Engineer: The target is a DUF5131 family protein from bacteria, possibly one domain of it, with this sequence: MEIVNISKLIKTLNPVNGCTAGCVYCYARKINNRFKITADFEIPEFSPLRLKQIRQTTKSQTYFMTSMSDFSDWQEEWRTIVFDYIKDFPQHDFIFLTKFPERIHFQTDLQNVWIGATITAKNEKRRIDSLRSNIKSKNYFLTFEPLLNDLGELDLHDIKWIVIGPETGNRKGKITVKKEWVDNIMRQVDQQNVSVFMKDSLAPIVNPDDMRQKLPFNDRVENKEGELQISFNFQ
The binder is a 73-residue minibinder, and the working design begins as: DEEERERALFRLVREAGRRIREILPDLSEMEVEFLVDRLEDRLYRLGGSEEDQKRLMQRYLDSLEDAHREGER

Co-folded model of the target and the binder:
Amino acid sequence: MEIVNISKLIKTLNPVNGCTAGCVYCYARKINNRFKITADFEIPEFSPLRLKQIRQTTKSQTYFMTSMSDFSDWQEEWRTIVFDYIKDFPQHDFIFLTKFPERIHFQTDLQNVWIGATITAKNEKRRIDSLRSNIKSKNYFLTFEPLLNDLGELDLHDIKWIVIGPETGNRKGKITVKKEWVDNIMRQVDQQNVSVFMKDSLAPIVNPDDMRQKLPFNDRVENKEGELQISFNFQ
Amino acid sequence: DEEERERALFRLVREAGRRIREILPDLSEMEVEFLVDRLEDRLYRLGGSEEDQKRLMQRYLDSLEDAHREGER
Repeated sequence: MEIVNISKLIKTLNPVNGCTAGCVYCYARKINNRFKITADFEIPEFSPLRLKQIRQTTKSQTYFMTSMSDFSDWQEEWRTIVFDYIKDFPQHDFIFLTKFPERIHFQTDLQNVWIGATITAKNEKRRIDSLRSNIKSKNYFLTFEPLLNDLGELDLHDIKWIVIGPETGNRKGKITVKKEWVDNIMRQVDQQNVSVFMKDSLAPIVNPDDMRQKLPFNDRVENKEGELQISFNFQ
Repeated sequence: DEEERERALFRLVREAGRRIREILPDLSEMEVEFLVDRLEDRLYRLGGSEEDQKRLMQRYLDSLEDAHREGER
């Protein structure tokens, strides 16, 4: 099986730029400040004109909407504008990620929207509960990236998809992902029928037979009457 | 016409990415993508002719290079 970089499968589209948290987007703050791109990266900015790019793509596409922001920083008005826009594009999937699901109270019935939380370590597992209780969505996902320790026991009910990856970047002395941490996750995923995407950077750590790269979005099929069918991979 | 403007903008964005990698070879792919995304946003806001957009792109690249040289002192 060919191992792929997720950027070949998922595009980014950022109607919001900036983050009030100090940690999730450190690279963005550093580069923003080094080159003085905006006056203050900690003040999120909304750019609704960027949504026009969605209309220019007719083939099904998956858009990661929070690569330069955290969903918890999206003002309610911005969420309304974006979600009113994307509901007209059921052929596309839209992904929203947050480190702070405890700060969001939000509801959507859109089938093509995925709301997820970042869990990097055992002490962050409560974010899974906050995601499910505070945010009402048809589709939940989790990212275990960067994976920084053994997560222990996981309650993955209603979670449809998980992304696993190591810390990226060039710092020496970073925490090295241990295979047993990944193995523990995979045992629980297989018991709970959750789809998993392991980023290509995880390949040196896992056995080739254990490498898994499933996306729930790529199973969309249009029927003869032009209606879209949504399929999900459950394992 | 609108398709042609979109294709021209797409070409400018790709060229900017190439130029940024040449000017700033130490940047990661994520850092290049951030700088490209921020230029693209400015180009959408500007609109205007392709010539106007090329001028904005060149000023943006110049400002990145100036900031890089200032940091190297």
Where does it sit, and what does that surface offer?

Analyst: It sits on a patch where greasy residues (the target's Ile31, Phe35, Ile37 and Met68) lie beside basic ones (Lys11, Arg34, Arg50, Lys52 and Arg55), with polar Ser, Thr, Asn and Gln between them. The binder's helix 2 makes most of the contacts, and helices 1 and 3 add some at the edges. Structures and binding effects here are all calculated; none has been measured.

Engineer: Take Leu27→Phe + Asp41→Asn + Tyr44→Lys. What do the old residues do?

Analyst: Leu27, in the loop before helix 2, only brushes the target's Ile31 and Arg34. On helix 2, Asp41 hydrogen-bonds to the target's Ser47 and lies against Arg50, while Tyr44 covers Arg50 and Gln53. Predicted affinity decreases sharply, and the working design stands. The variant has no reliable predicted placement, so its new contacts can't be read. Lysine near the target's Arg50 probably adds repulsion, but the three mutations can't be separated.

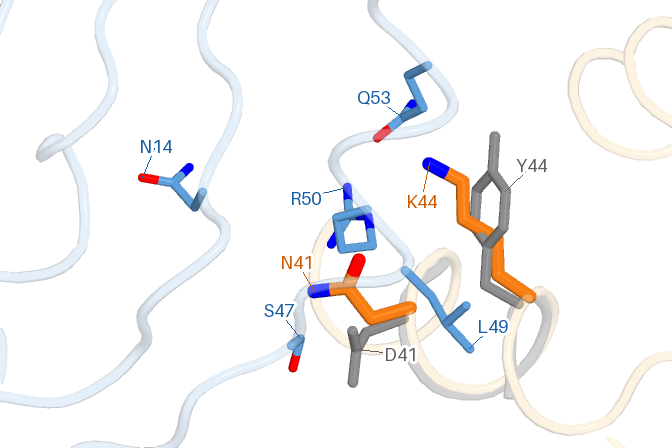
Tyr44→Lys and Asp41→Asn, with the variant laid onto the earlier design's pose: old side chains gray, new ones orange, and target residues including Ser47, Arg50 and Gln53 blue. Throughout, dashed lines are the polar contacts of just the one model drawn; the text follows the consensus of the predictions, so the two can differ.

Engineer: What about Leu27→Ile alone, at that loop position with its light touch on the target's Ile31 and Arg34?

Analyst: This variant is predicted to bind far worse, so it is not carried forward. Again the model settles on no dependable pose. Leucine and isoleucine are equally greasy and similar in size, and the old contacts are slight, so nothing at the interface explains so large a drop.

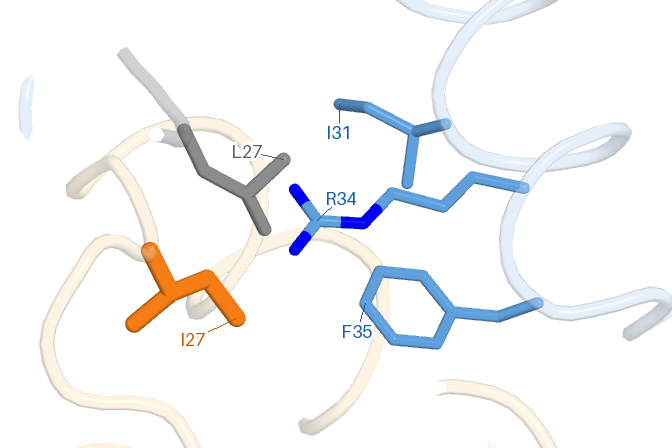
Leu27→Ile in the binder's loop, shown with the target's Ile31, Arg34 and Phe35.

Engineer: On helix 1, Glu6 just grazes the target's Gln56. What does Glu6→Met do?

Analyst: Computed binding is essentially unchanged, and the working design stays. Met6 does lie against the target's Gln56, but elsewhere the binder's Glu40 loses its hydrogen bond to Gln53 and Tyr44 loses its packing there. The gain and the losses may offset each other.

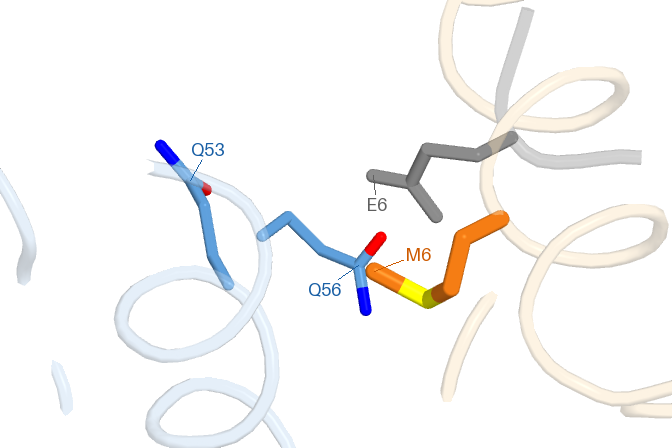
Glu6→Met on the binder's helix 1, shown with the target's Gln53 and Gln56.

Engineer: Now Glu6→Arg + Met30→Leu + Leu35→Asn. Met30 packs against the target's Tyr27, and Leu35 covers Ile31, Phe35 and Ile37.

Analyst: The combination is predicted to impair binding severely, and the working design is kept. No trustworthy pose comes out. Polar asparagine is a likely poor match for the greasy surface under position 35, though the other two mutations may share the blame.

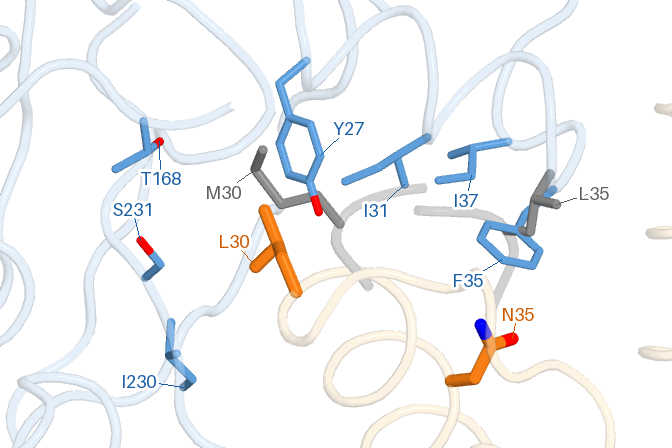
Met30→Leu and Leu35→Asn on the binder's helix 2, shown with target residues including Tyr27, Ile31, Phe35 and Ile37.

Engineer: Consider Glu2→Asp + Phe34→Lys + Leu64→Ile. What is at stake?

Analyst: Glu2 has no lasting contact with the target. Phe34 is deeply engaged, against the target's Ala28, Ile31, Asn32, Phe41 and Met68, and Leu64 on helix 3 rests on Phe35. Computed binding goes down by a large margin, with no clear placement for the variant, so the working design remains. Putting a charged lysine into phenylalanine's greasy surroundings is the likeliest problem, but the trial doesn't isolate it.

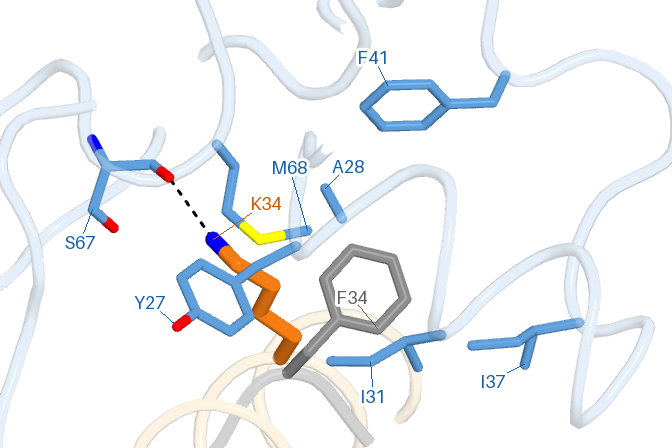
Phe34→Lys on the binder's helix 2, shown with target residues including Ala28, Ile31, Phe41 and Met68.

Engineer: Leu27→Asn + Leu35→Met + Asp37→Asn touches the loop and helix 2 together. Asp37 has a salt bridge to the target's Arg50 and also packs on Met68.

Analyst: Predicted affinity falls steeply, and the working design holds. Here a pose can be read, and it has shifted. Asn27 has no steady contact, and Met35 keeps the target's Ile31 and Ile37 but loses Phe35. Asn37 still hydrogen-bonds to Arg50, through both its side chain and its backbone, but neutral asparagine can't replace the salt bridge. That loss may contribute; the shared result doesn't prove it.

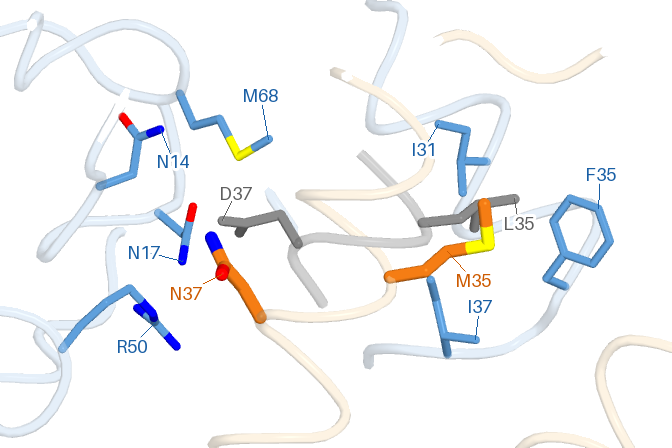
Asp37→Asn and Leu35→Met on the binder's helix 2, shown with target residues including Ile31, Phe35, Arg50 and Met68.

Engineer: Phe34→Ile + Arg38→Lys + Glu40→Asp keeps the general character of each side chain. What do Arg38 and Glu40 touch?

Analyst: Arg38 packs on the target's Asn17 and Ile37, but its positive charge sits close to that of Arg50. Glu40 has a salt bridge to Arg50 and a hydrogen bond to Gln53. This variant, too, is predicted to bind much worse, without a firm pose, and the working design is unchanged. Isoleucine is smaller than phenylalanine and lacks its ring, so it may fill the space at position 34 poorly; the other two mutations remain possible causes.

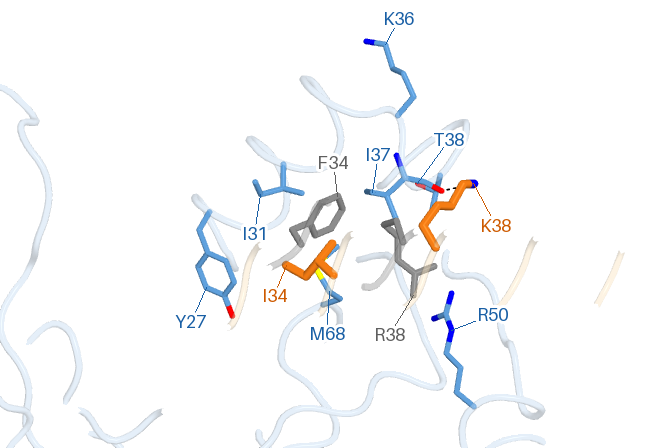
Phe34→Ile and Arg38→Lys on the binder's helix 2, shown with target residues including Ile31, Ile37, Arg50 and Met68.

Engineer: Met30→Pro + Arg38→Val + Glu40→Phe changes three of those helix 2 positions at once, giving up Glu40's salt bridge. How does it fare?

Analyst: It is predicted to improve binding, and it becomes the working design. Pro30 now packs on the target's Ser7 and Thr12, Val38 on Ile37, and Phe40 on Leu49 and Lys52. On helix 1, Glu6 gains a salt bridge to the target's Lys52, and Phe10 packs on Lys52 and Gln53. Phe34 gives up Ala28, Asn32 and Phe41. Removing Arg38's charge from beside the target's Arg50 plausibly helps, but the credit belongs to the set.

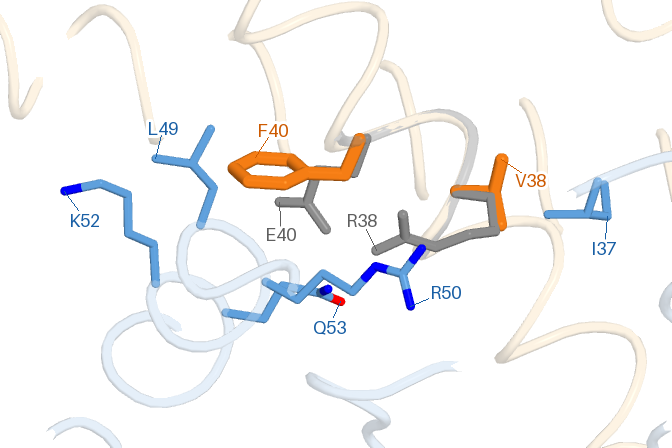
Glu40→Phe and Arg38→Val, with the old binder laid onto the new pose, shown with target residues including Ile37, Leu49, Arg50 and Lys52.

Engineer: On that new background, try Leu24→Pro + Glu29→Phe + Glu31→Gln. Leu24 packs on the target's Phe35, Glu29 hardly reaches Ser7, and Glu31 lies against Tyr27 and Ile31.

Analyst: Computed binding goes down, and the working design is retained. Pro24 loses the target's Phe35, and the nearby Asp26 loses its salt bridge to Arg34. Phe29 and Gln31 touch what their predecessors touched. The lost greasy contact at position 24 may matter, but the mutations aren't separated.

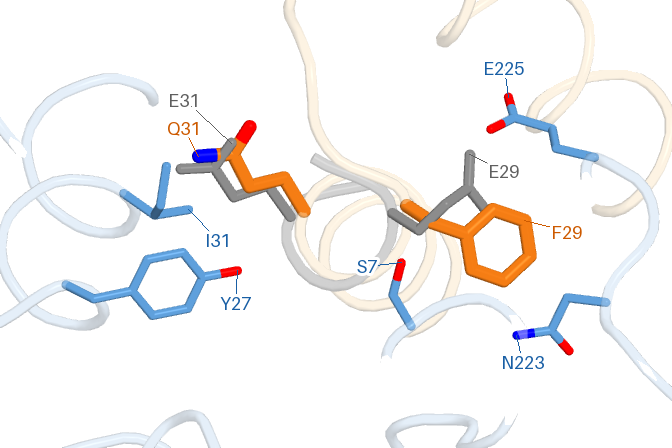
Glu31→Gln and Glu29→Phe on the binder's helix 2, shown with target residues including Ser7, Tyr27 and Ile31.

Engineer: Val38→Ser is a single mutation where valine packs on the target's Ile37. Does it matter?

Analyst: Yes: the variant is predicted to bind worse, so valine stays. Ser38 still reaches the target's Ile37, but it is smaller and polar, probably a weaker partner for that greasy side chain.

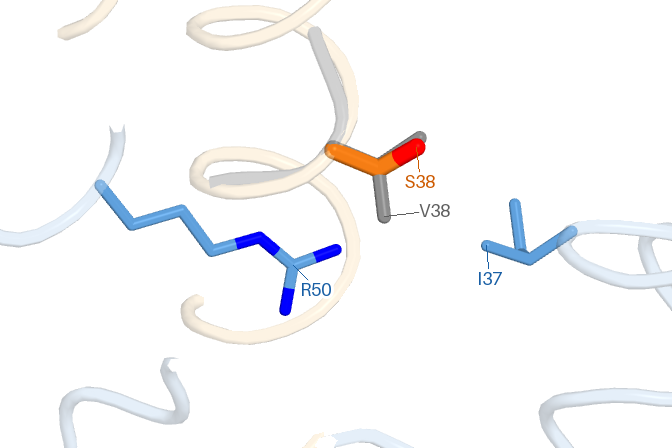
Val38→Ser on the binder's helix 2, shown with the target's Ile37 and Arg50.

Engineer: And Asp26→Val, in the loop, where aspartate has a salt bridge to the target's Arg34?

Analyst: Predicted affinity barely moves, and the working design keeps its aspartate. Val26 has no steady contact with the target. The salt bridge therefore seems to add little here, perhaps because charged groups at an edge are also well served by water.

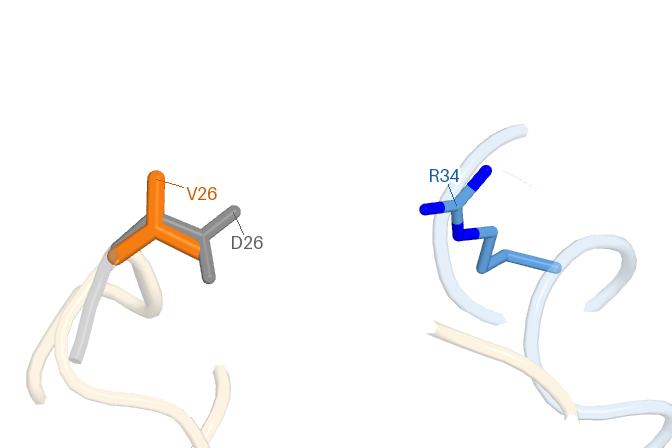
Asp26→Val in the binder's loop, shown with the target's Arg34.

Engineer: Glu2 on helix 1 now has a salt bridge to the target's Lys52. What follows from Glu2→Asp?

Analyst: The prediction is about level, and the working design is not replaced. Aspartate carries the same charge on a shorter side chain, which may be why Asp2 makes no steady contact. Losing that bridge has no evident cost.

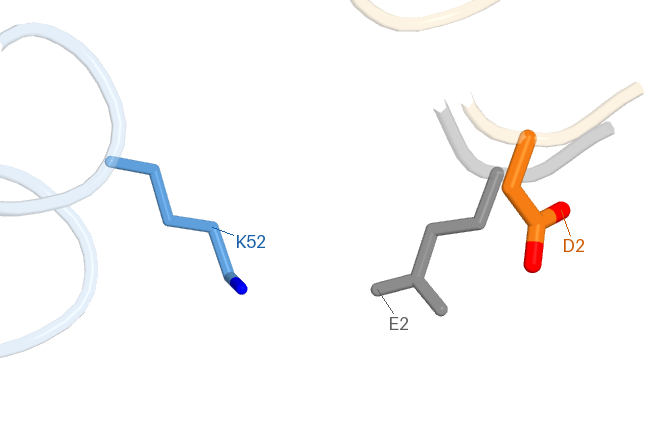
Glu2→Asp on the binder's helix 1, shown with the target's Lys52.

Engineer: Arg45→Val, then. In the current pose Arg45 only skims the target's Leu49.

Analyst: Computed binding stays much the same, and arginine is kept. Val45 touches the target's Leu49 just as lightly, so a near-neutral result fits a position with little contact to lose.

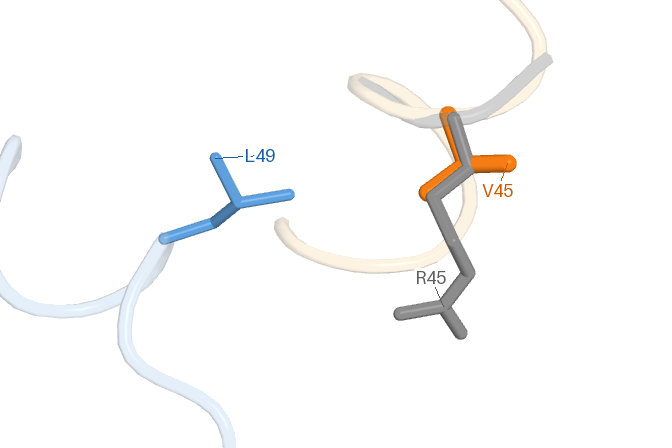
Arg45→Val on the binder's helix 2, shown with the target's Leu49.

Engineer: Next, Leu27→Tyr + Glu33→Lys + Asp41→Met. What do these residues hold in the working design?

Analyst: Leu27 now packs on the target's Phe35. Glu33 packs on Lys11 and hydrogen-bonds to Thr12, both to its side chain and to its backbone. Asp41 makes only light contact with Ser47, Leu49 and Arg50. Together the mutations are predicted to impair binding drastically, with no credible pose, and the working design stands. Lysine at position 33 would put like charges together near the target's Lys11, a probable contributor that this trial can't single out.

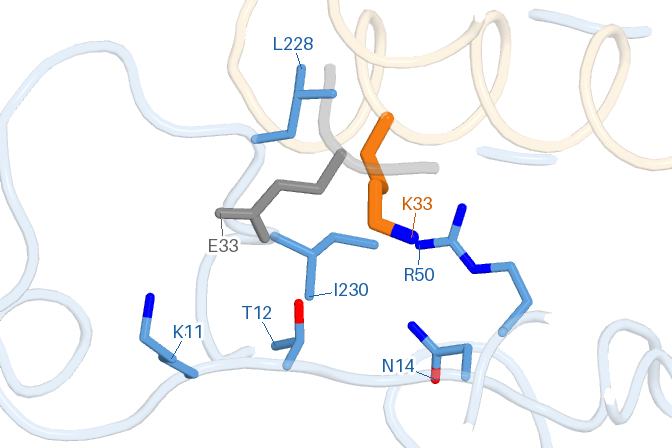
Glu33→Lys on the binder's helix 2, shown with target residues including Lys11, Thr12, Asn14 and Arg50.

Engineer: Leu35→Ala tests position 35 alone. In this pose leucine packs on the target's Phe35.

Analyst: Predicted affinity decreases, and leucine remains. Ala35 has no steady target contact, and the binder's Leu24 also loses Phe35, while Pro30 loses Thr12 and Glu31 loses Tyr27. Alanine is probably too small to cover the greasy surface.

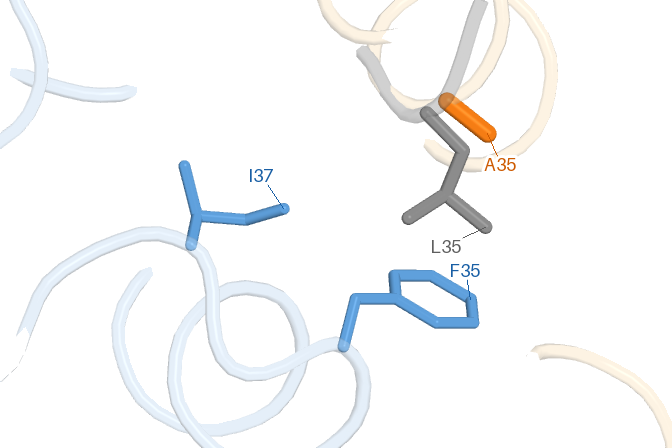
Leu35→Ala on the binder's helix 2, shown with the target's Phe35 and Ile37.

Engineer: Gln53→Ile is on helix 3, where glutamine has no steady contact with the target. Does anything change?

Analyst: Computed binding goes up, and this variant becomes the working design. Ile53 doesn't touch the target either. Elsewhere, the binder's Asp37 gains packing on the target's Leu13, while Phe10 loses Lys52 and Glu31 loses Tyr27. These small exchanges don't explain the improvement; an effect within the binder itself is possible but not shown.

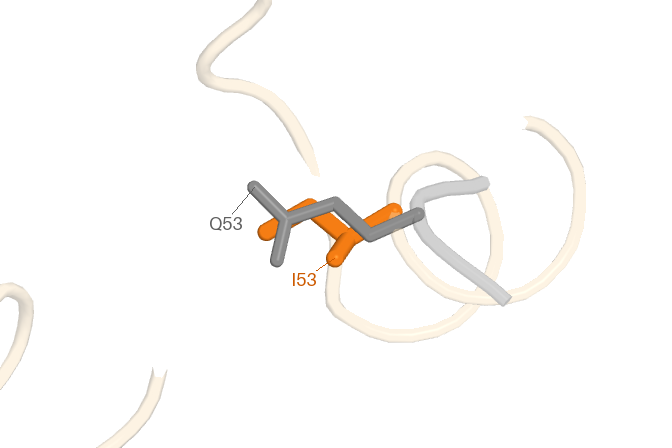
Gln53→Ile on the binder's helix 3, with no target residue close enough to be drawn.

Engineer: Which design ends up best overall, and how does it compare with the start?

Analyst: The best is the one carrying Met30→Pro + Arg38→Val + Glu40→Phe + Gln53→Ile, predicted to bind far better than the starting design, with a confident modelled interface. Its sequence is: DEEERERALFRLVREAGRRIREILPDLSEPEVEFLVDVLFDRLYRLGGSEEDIKRLMQRYLDSLEDAHREGER

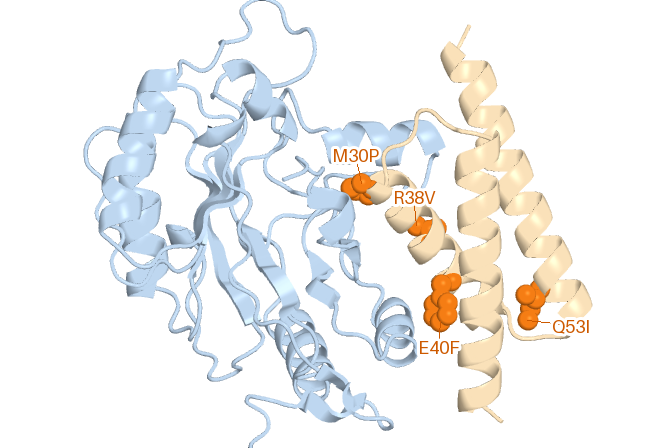
The whole final complex, with the target pale blue, the binder pale orange, and the side chains that differ from the start as orange spheres.

Engineer: What does this target want from a binder?

Analyst: The predictions favor a greasy helix 2 face with acidic residues placed around it. Position 35 wants leucine against the target's Phe35: alanine alone is worse, and asparagine and methionine sit in failed combinations. Position 38 favors valine over serine on Ile37. Phenylalanine at 34 covers Ile37 and Met68 in the final pose; lysine and isoleucine there appear only in failed sets, so the case for it is suggestive. Leucine at 27 is best left alone, since even isoleucine is predicted to do much worse, for reasons the contacts don't show.

Engineer: And the charged and remaining positions?

Analyst: Keeping Glu33 near the target's Lys11 and Thr12, and Asp37 near Arg50, looks prudent, though their replacements were tested only in groups. Phe40 against Lys52 and Gln53, and Pro30 against Thr12, arrived with Val38, so their separate worth is unknown. Positions 2, 26 and 45 tolerate the single mutations tried, as did position 6 in the starting design. What to avoid is added positive charge facing the target's basic residues, and small or polar side chains over Phe35 and Ile37. Ile53 is favored too, a reminder that a helpful position need not touch the target.